# Changing a minibinder against a psyllid C1q domain protein

The target was a C1q domain-containing protein from Psyllidae, the jumping plant lice, and may represent only one domain of it.

Target sequence: MLSISLLVTLVSGLSLTQAANPPVSPSPSTRPSRPLSSTQDCNGPVVFSGTGGTQHPSRLVGYRTTQAEAGVGWNAETGEFTVHCAGLYQLAFSGMTEPGAKLVLKKHSAASNSSDWTPIISTPKGGGSNVVILNLVVSDQVAVWTEGTGSLLTDQETDVHVISFSGFRISKNNKVELKS

Starting binder, 66 residues: GLREIVERMQDPDDLNDFLEAYRRNYAAENPGLSDEELAEHMRELAQEMYEMLEEVLRERERERGQ

Backbone model:
């Protein structure tokens, strides 16, 4: 007599293993076939670009449209850029907020045990844009947050279509060797 | 282990090169991993190895100062 416990275990095991299979992609035939960004070496393009901002309850700014993504970890929903390729980066961000708020570019260090993010640079209150150059290491994260009193003014609230976050790697090495 | 690998490194650029190669090879060896799963693995590894490297570099500075 087979135990009920044995039958449940076998069914559960089969379901879990079959459910782990990757889904079949319904991608259109016109989409270019390229390696996954996770397997691409760091000699190729290293870039991300998101536009069309949304604000999460956590105060992160997400982006509805990905304009470019290569050699990085990019989560458009949360607006989190994760570094795959260490180096010197130029980062730019823009948007508008209610008058008592601002946009802040923050970093979560790869070496940190804390969930805290360190502010790097911000817009003025009410929004604007800013650009910074940072040395970043593998698994550092960078994202845009709202701070202060009020929220991000989204495209649907302002007819303003200039909410963006983008970056690219200037050079592979964190330090520039100026002489030999 | 990981400590032995880190102890041969001279600076953070060596560790960055190691982690970049590691990620590429690990992804190739595990093609079923999602991007999120790979990123989580890499963050855990990076956190441990950067902390080890900082400790190793501090130890070298103490030995030079003595």
């Amino acid at each position: 007599m087979l135990s009920i416990s044995l039958l449940v275990t076998l069914v559960s095991g089969l379901s879990l293993t079959q459910a782990a299979n990757p889904p079949v992609s319904p991608s259109p035939s016109t989409r270019p076939s390229r390696p996954l960004s996770s397997t691409q070496d760091c000699n190729g393009p290293v870039v991300f670009s998101g536009t069309g901002g949304t604000q999460h309850p956590s105060r992160l700014v997400g982006y509805r449209t990905t304009q470019a993504e290569a050699g990085v970890g990019w989560n458009a929903e949360t607006g989190e850029f994760t570094v795959h390729c260490a180096g010197l980066y130029q980062l730019a961000f823009s948007g508008m907020t209610e008058p008592g708020a601002k946009l802040v570019l923050k970093k979560h260090s790869a070496a940190s045990n804390s969930s805290d993010w360190t502010p790097i640079i911000s817009t003025p209150k009410g929004g604007g844009s800013n650009v910074v150059i940072l040395n970043l290491v593998v698994s550092d994260q960078v994202a845009v947050w709202t701070e202060g009193t009020g929220s991000l003014l989204t495209d649907q609230e302002t007819d303003v279509h200039v909410i963006s976050f983008s970056g690219f790697r200037i050079s592979k090495n964190n330090k520039v060797e100026l002489k030999s | 282990g990981l400590r032995e690998i880190v102890e041969r490194m001279q600076d953070p650029d060596d560790l960055n090169d190691f982690l970049e190669a590691y990620r590429r090879n690990y992804a190739a060896e595990n093609p079923g991993l999602s991007d999120e799963e790979l990123a989580e693995h890499m963050r855990e590894l990076a956190q441990e190895m950067y902390e080890m490297l900082e400790e190793v570099l501090r130890e070298r500075e103490r030995e030079r100062g003595q």

The site was mostly loops, including target C42, H84 to A86, A110 to N113, V137 and V138. The binder met it with its second and third helices. All structures and binding outcomes here were computed, and none was measured.

## Round 1: E20A and R23A

Together, E20A and R23A were predicted to impair binding severely. In the binder's second helix, E20 had rested against target C42, C85 and V138 and hydrogen-bonded to the backbone of A86, while R23 had hydrogen-bonded to target H84. Alanine's methyl group could supply neither bond, and no reliable pose emerged.

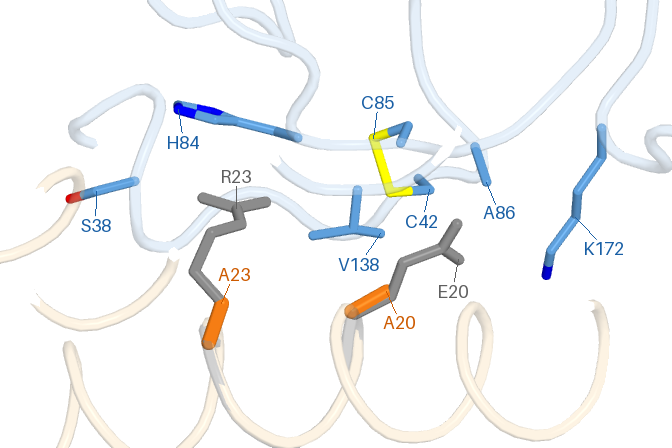
E20A and R23A on the earlier pose near target C42, H84 and A86, with old side chains gray, new ones orange and target residues blue. These views use one predicted model apiece and draw its polar contacts as dashes; the discussion ignores those that don't recur across predictions.

## Round 2: R43K

Predicted affinity fell with R43K. From the third helix, the arginine had hydrogen-bonded to target H108 and the backbones of S109 and S139. In a shifted pose, lysine only grazed target H108, A110 and S139, suggesting that positive charge alone could not replace arginine's branched hydrogen-bonding group.

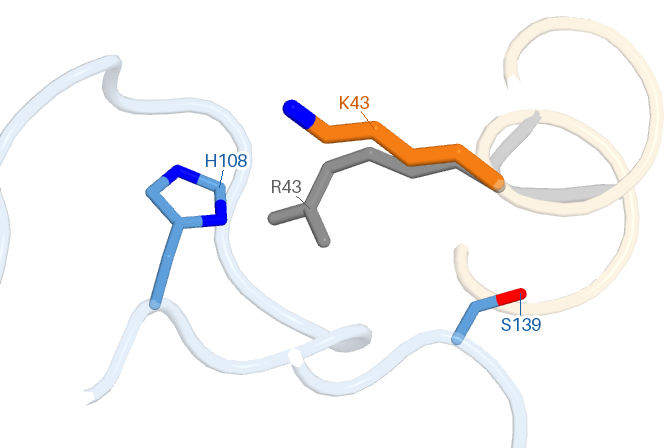
R43K beside target H108 and S139, with the old binder laid onto the new pose.

## Round 3: L19F and D35Q

L19F with D35Q was predicted to be very harmful. Binder L19 had leaned on target V138, and binder D35 had just brushed target S38. The variant could not be placed confidently. A ring may have crowded V138, but neither change was tested alone.

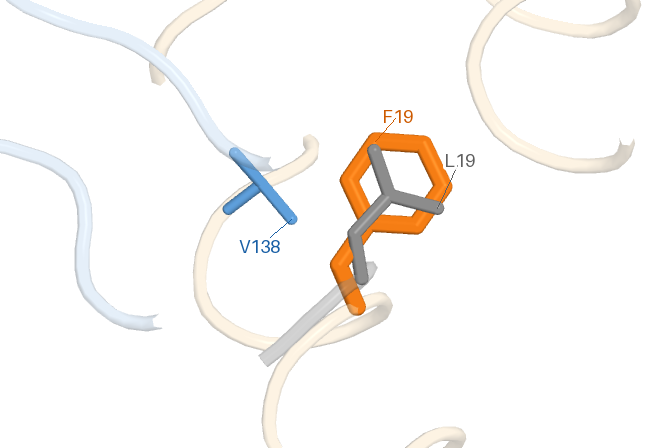
L19F on the earlier pose, beside target V138.

## Round 4: E20S

With E20S alone, predicted affinity dropped sharply, and no dependable pose remained. Serine was probably too short to cover target C42, C85 and V138 while also reaching the A86 backbone.

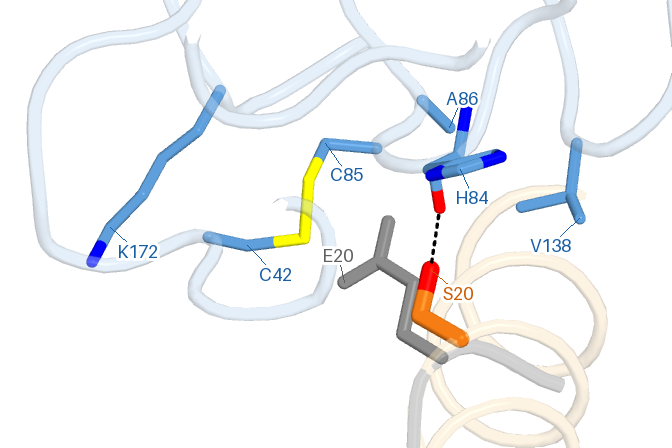
E20S near target C42, C85, A86 and V138.

## Round 5: D13H

D13H was predicted to impair binding. This second-helix position went from skimming target N174 to skimming both N173 and N174, and the pose moved. Such faint contacts did not explain the decline.

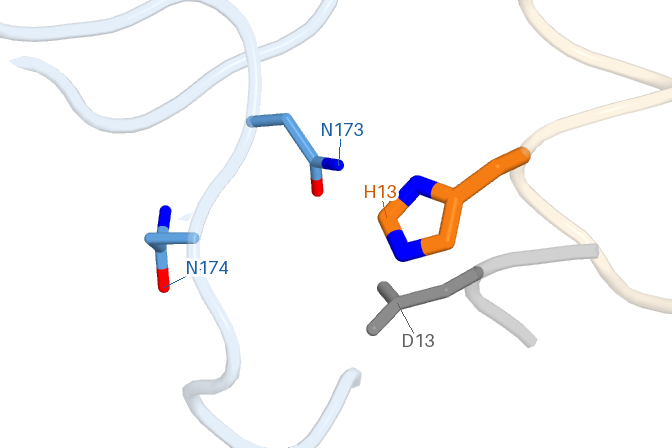
D13H beside target N173 and N174.

## Round 6: L19E and E20Q

Combining L19E and E20Q was predicted to be harmless, though no gain, and the starting design stayed the current lead. The binder adopted a different pose: E19 formed a salt bridge with target R31 in place of leucine's contact with V138, and Q20 had no lasting contact. The tie therefore did not show that the original interface tolerated either change.

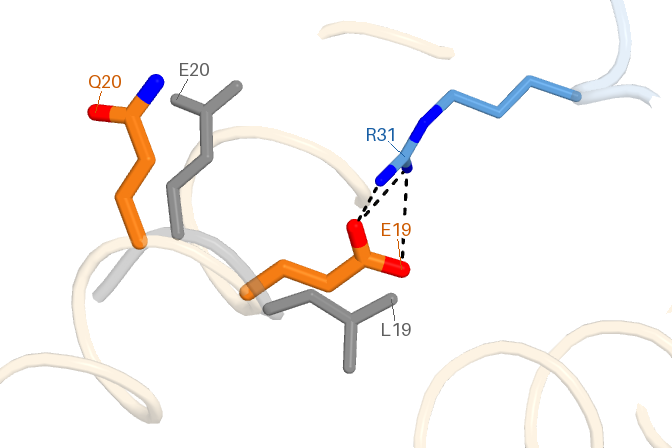
L19E and E20Q with target R31, the old binder laid onto the new pose.

## Round 7: L33V and E44S

Predicted affinity rose with L33V and E44S, and this variant became the current lead. Neither the binder's loop position 33 nor its third-helix position 44 touched the target consistently, before or after. The pose shifted, but direct contacts offered no explanation.

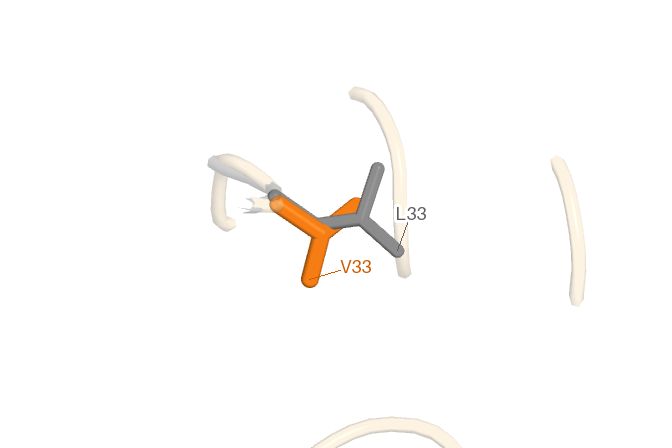
L33V, with the old binder laid onto the new pose and no target residue close enough to draw.

## Round 8: D35Y and Y50F

D35Y and Y50F, both in the third helix, were predicted to improve binding and were carried forward. Where D35 had lacked stable contacts, tyrosine lay against target R34, L36 and H84 and hydrogen-bonded to H84. F50 gave up the hydroxyl's bond to the target V138 backbone, but kept A110 and V137 and added A111.

As the pose shifted, binder N16 gained a bond to that V138 backbone, binder L38 met target L36, and binder R43 lost its hold on target H108 and S109. Broader aromatic contact plausibly helped, although the credit could not be divided.

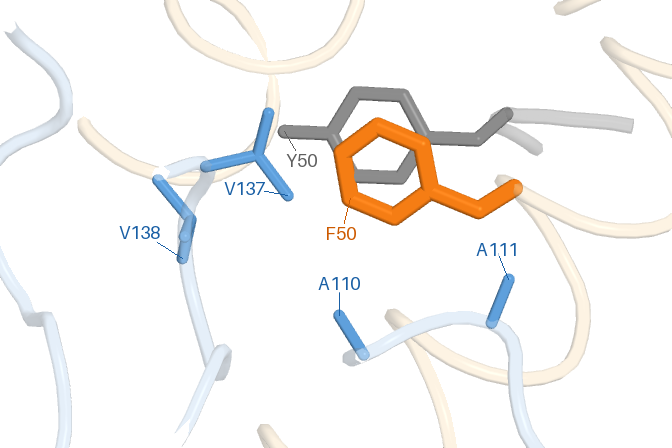
Y50F beside target A110, A111, V137 and V138.

## Round 9: P12E

P12E was predicted to be helpful and joined the current lead. Proline, early in the second helix, had made no sustained contact, whereas glutamate settled against target V137, presumably through its methylene groups. That contact may have outweighed binder L38's separation from target L36.

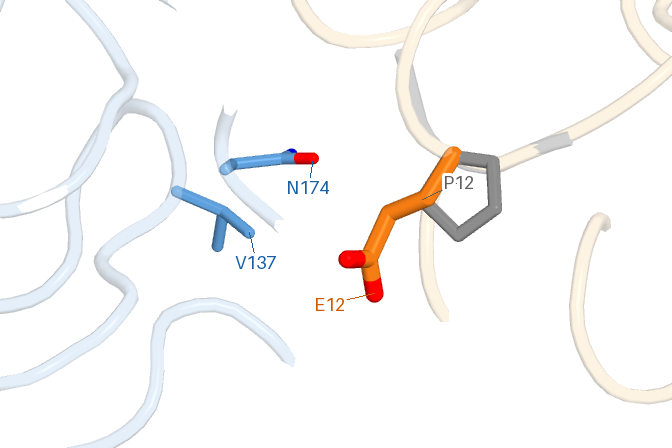
P12E near target V137 and N174, with the old binder laid onto the new pose.

## Round 10: R8W and E12L

R8W plus E12L lowered predicted affinity. W8, in the first helix, reached target L2, where arginine had held nothing. L12 kept the contact with target V137, and binder R43 returned to target H108 and S109. These added contacts left the decline unexplained.

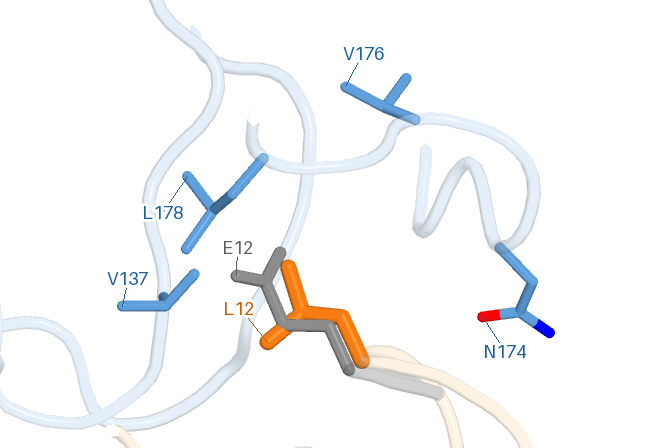
E12L near target V137, N174, V176 and L178.

## Round 11: R24L and F50R

A steep fall in predicted affinity followed R24L and F50R. Binder R24 had grazed target Q40 and D41, while leucine sat against T39 and D41. R50 retained target V137 and bonded to the V138 backbone, but lost A110 and A111. In the shifted pose, binder E12 left target V137, although binder R43 regained its bonds to target H108 and S109. A charged side chain may have suited this nonpolar patch poorly, but F50R was never isolated.

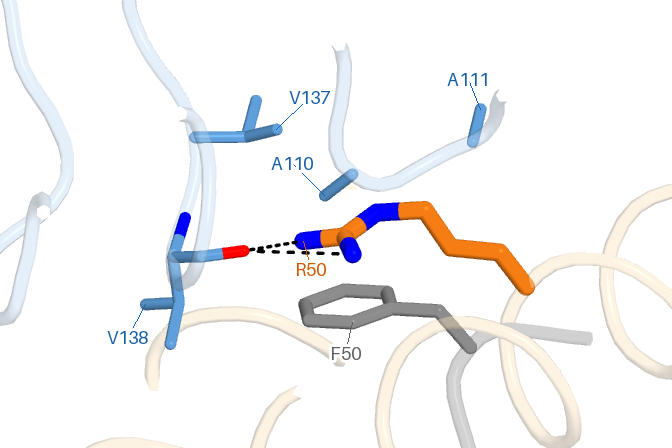
F50R beside target A110, A111, V137 and V138.

## Round 12: Q47D

Q47D was predicted to be harmful. The third-helix glutamine had spanned target A111 and N113, but aspartate kept only N113 as the pose moved. The shorter, charged side chain probably covered this loop less well.

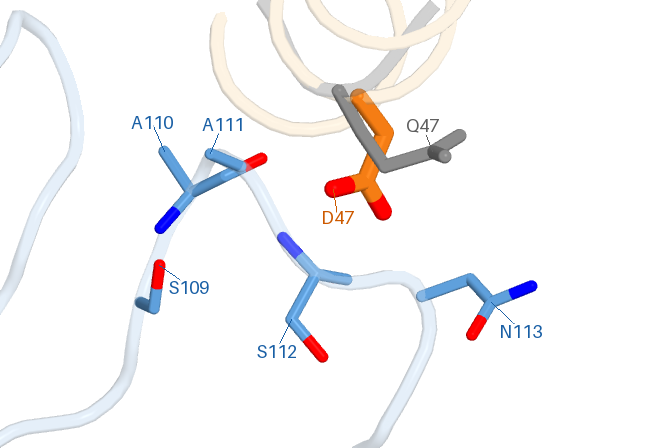
Q47D beside the target loop from S109 to N113.

## Round 13: L19F and E29L

Pairing L19F with E29L was predicted to impair binding greatly, and no trustworthy pose was found. Binder E29 had made no regular contact, whereas L19 had touched target V138. The resemblance to round 3 cast suspicion on phenylalanine without proving it responsible.

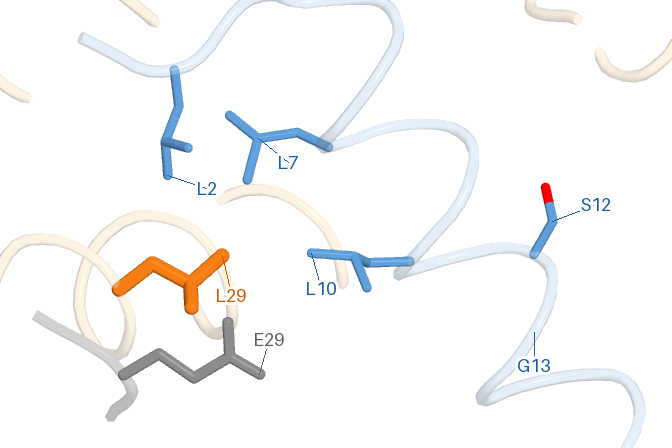
E29L with target L2, L7, L10, S12 and G13.

## Round 14: R8K and E12F

With R8K and E12F, predicted affinity fell a long way. Binder K8 merely brushed target L7, and F12 lost glutamate's contact with target V137, perhaps because the rigid ring fitted poorly. Binder R43 again recovered target H108 and S109 without rescuing the design.

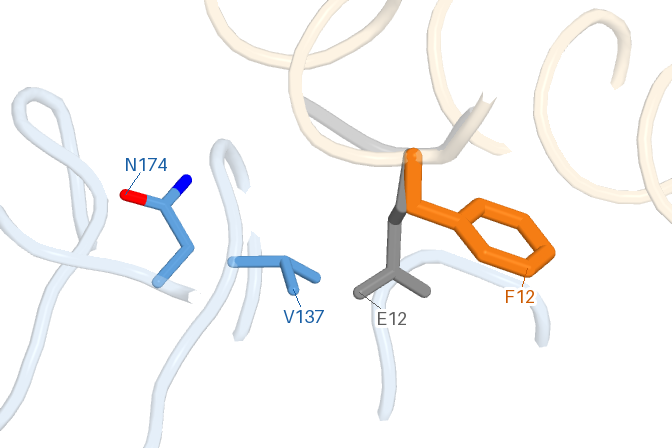
E12F near target V137 and N174.

## Round 15: E20K and Q47R

E20K and Q47R were predicted to be highly harmful, leaving the binder's placement uncertain. Lysine reversed the charge beside target A86 and could not accept a backbone hydrogen bond, while arginine added bulk beside target A111 and N113. Either could have contributed.

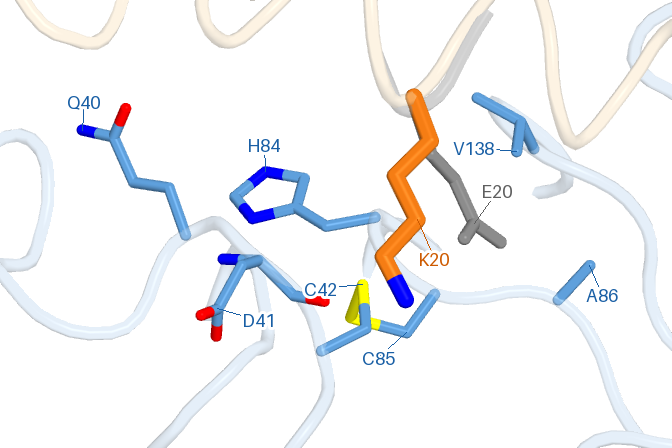
E20K on the earlier pose, near target C42, C85, A86 and V138.

## Round 16: D13R and E20D

Predicted affinity plunged with D13R and E20D, and no credible pose resulted. Binder D13 had only skimmed target N174. Aspartate preserved the charge at position 20 but was a methylene shorter, so reach toward target A86 may have mattered, though D13R clouded that reading.

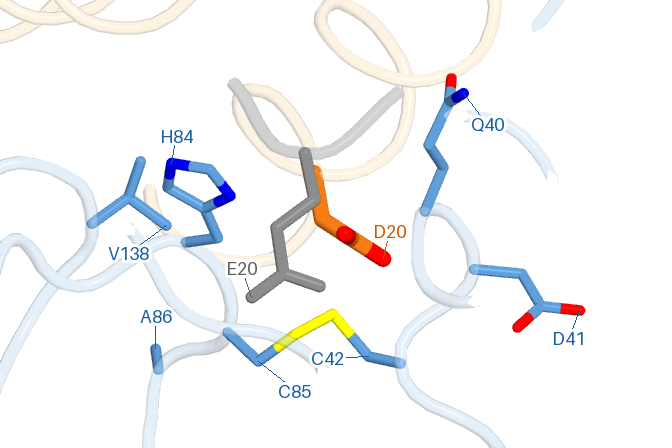
E20D near target C42, C85, A86 and V138.

## Round 17: N16L and Y26M

N16L with Y26M, both in the second helix, was predicted to impair binding badly, and the pose became unreliable. Binder N16 had nestled against target A86, V137 and V138, bonding to the V138 backbone as leucine's side chain could not. Binder Y26 had no persistent target contact, but might have supported the fold.

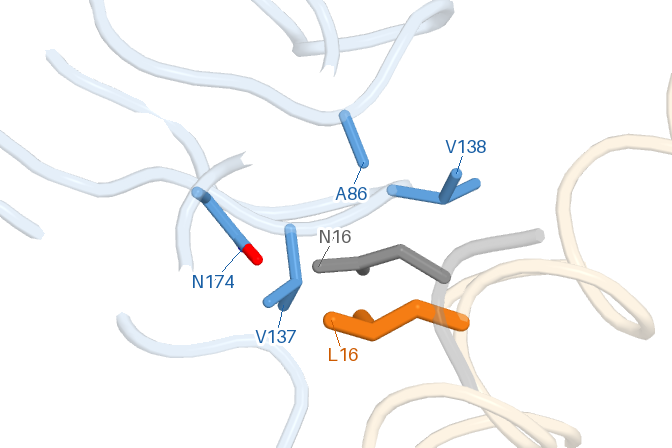
N16L beside target A86, V137, V138 and N174.

## Round 18: A46V

A46V caused a large drop in predicted affinity. The third-helix alanine had lightly touched target A110, V138 and S139, while valine pressed against A110. The pose shifted: binder E12 lost target V137 and binder F50 lost target A110, although binder D13 gained target K175 and binder R23 and R24 gained target Q40. The branched side chain may have acted as a wedge.

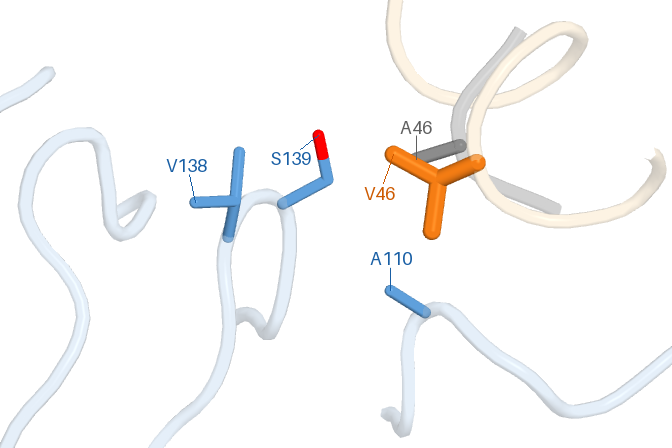
A46V beside target A110, V138 and S139.

## The resulting design

The best design came from round 9 and carried P12E, L33V, D35Y, E44S and Y50F. Its predicted affinity was far above the starting design's, and its interface was modelled with confidence.

Final sequence: GLREIVERMQDEDDLNDFLEAYRRNYAAENPGVSYEELAEHMRSLAQEMFEMLEEVLRERERERGQ

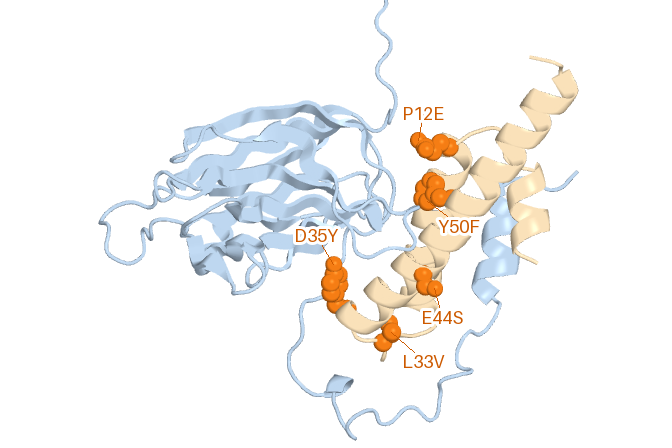
The final complex, with the target pale blue, the binder pale orange and changed side chains as orange spheres.

## What this target wants from a binder

The predictions favored a second helix built around target A86, V137 and V138. Glutamate at binder position 20 and asparagine at 16 combined close packing with hydrogen bonds to the target backbone. Beside them, E12 met target V137, L19 met target V138 and R23 met target H84.

On the third helix, the predictions favored tyrosine at 35 for target R34, L36, G73 and H84, together with phenylalanine at 50 for target A110, A111 and V137. Glutamine at 47 spanned target A111 and N113, and position 46 did better with small alanine.

Taken singly, E20S, A46V, Q47D, R43K and D13H were the changes to avoid. Paired changes also argued, less directly, against rings at 12 and 19, leucine at 16 and arginine at 50. Extra contacts alone did not reliably raise predicted affinity, especially when they displaced existing ones.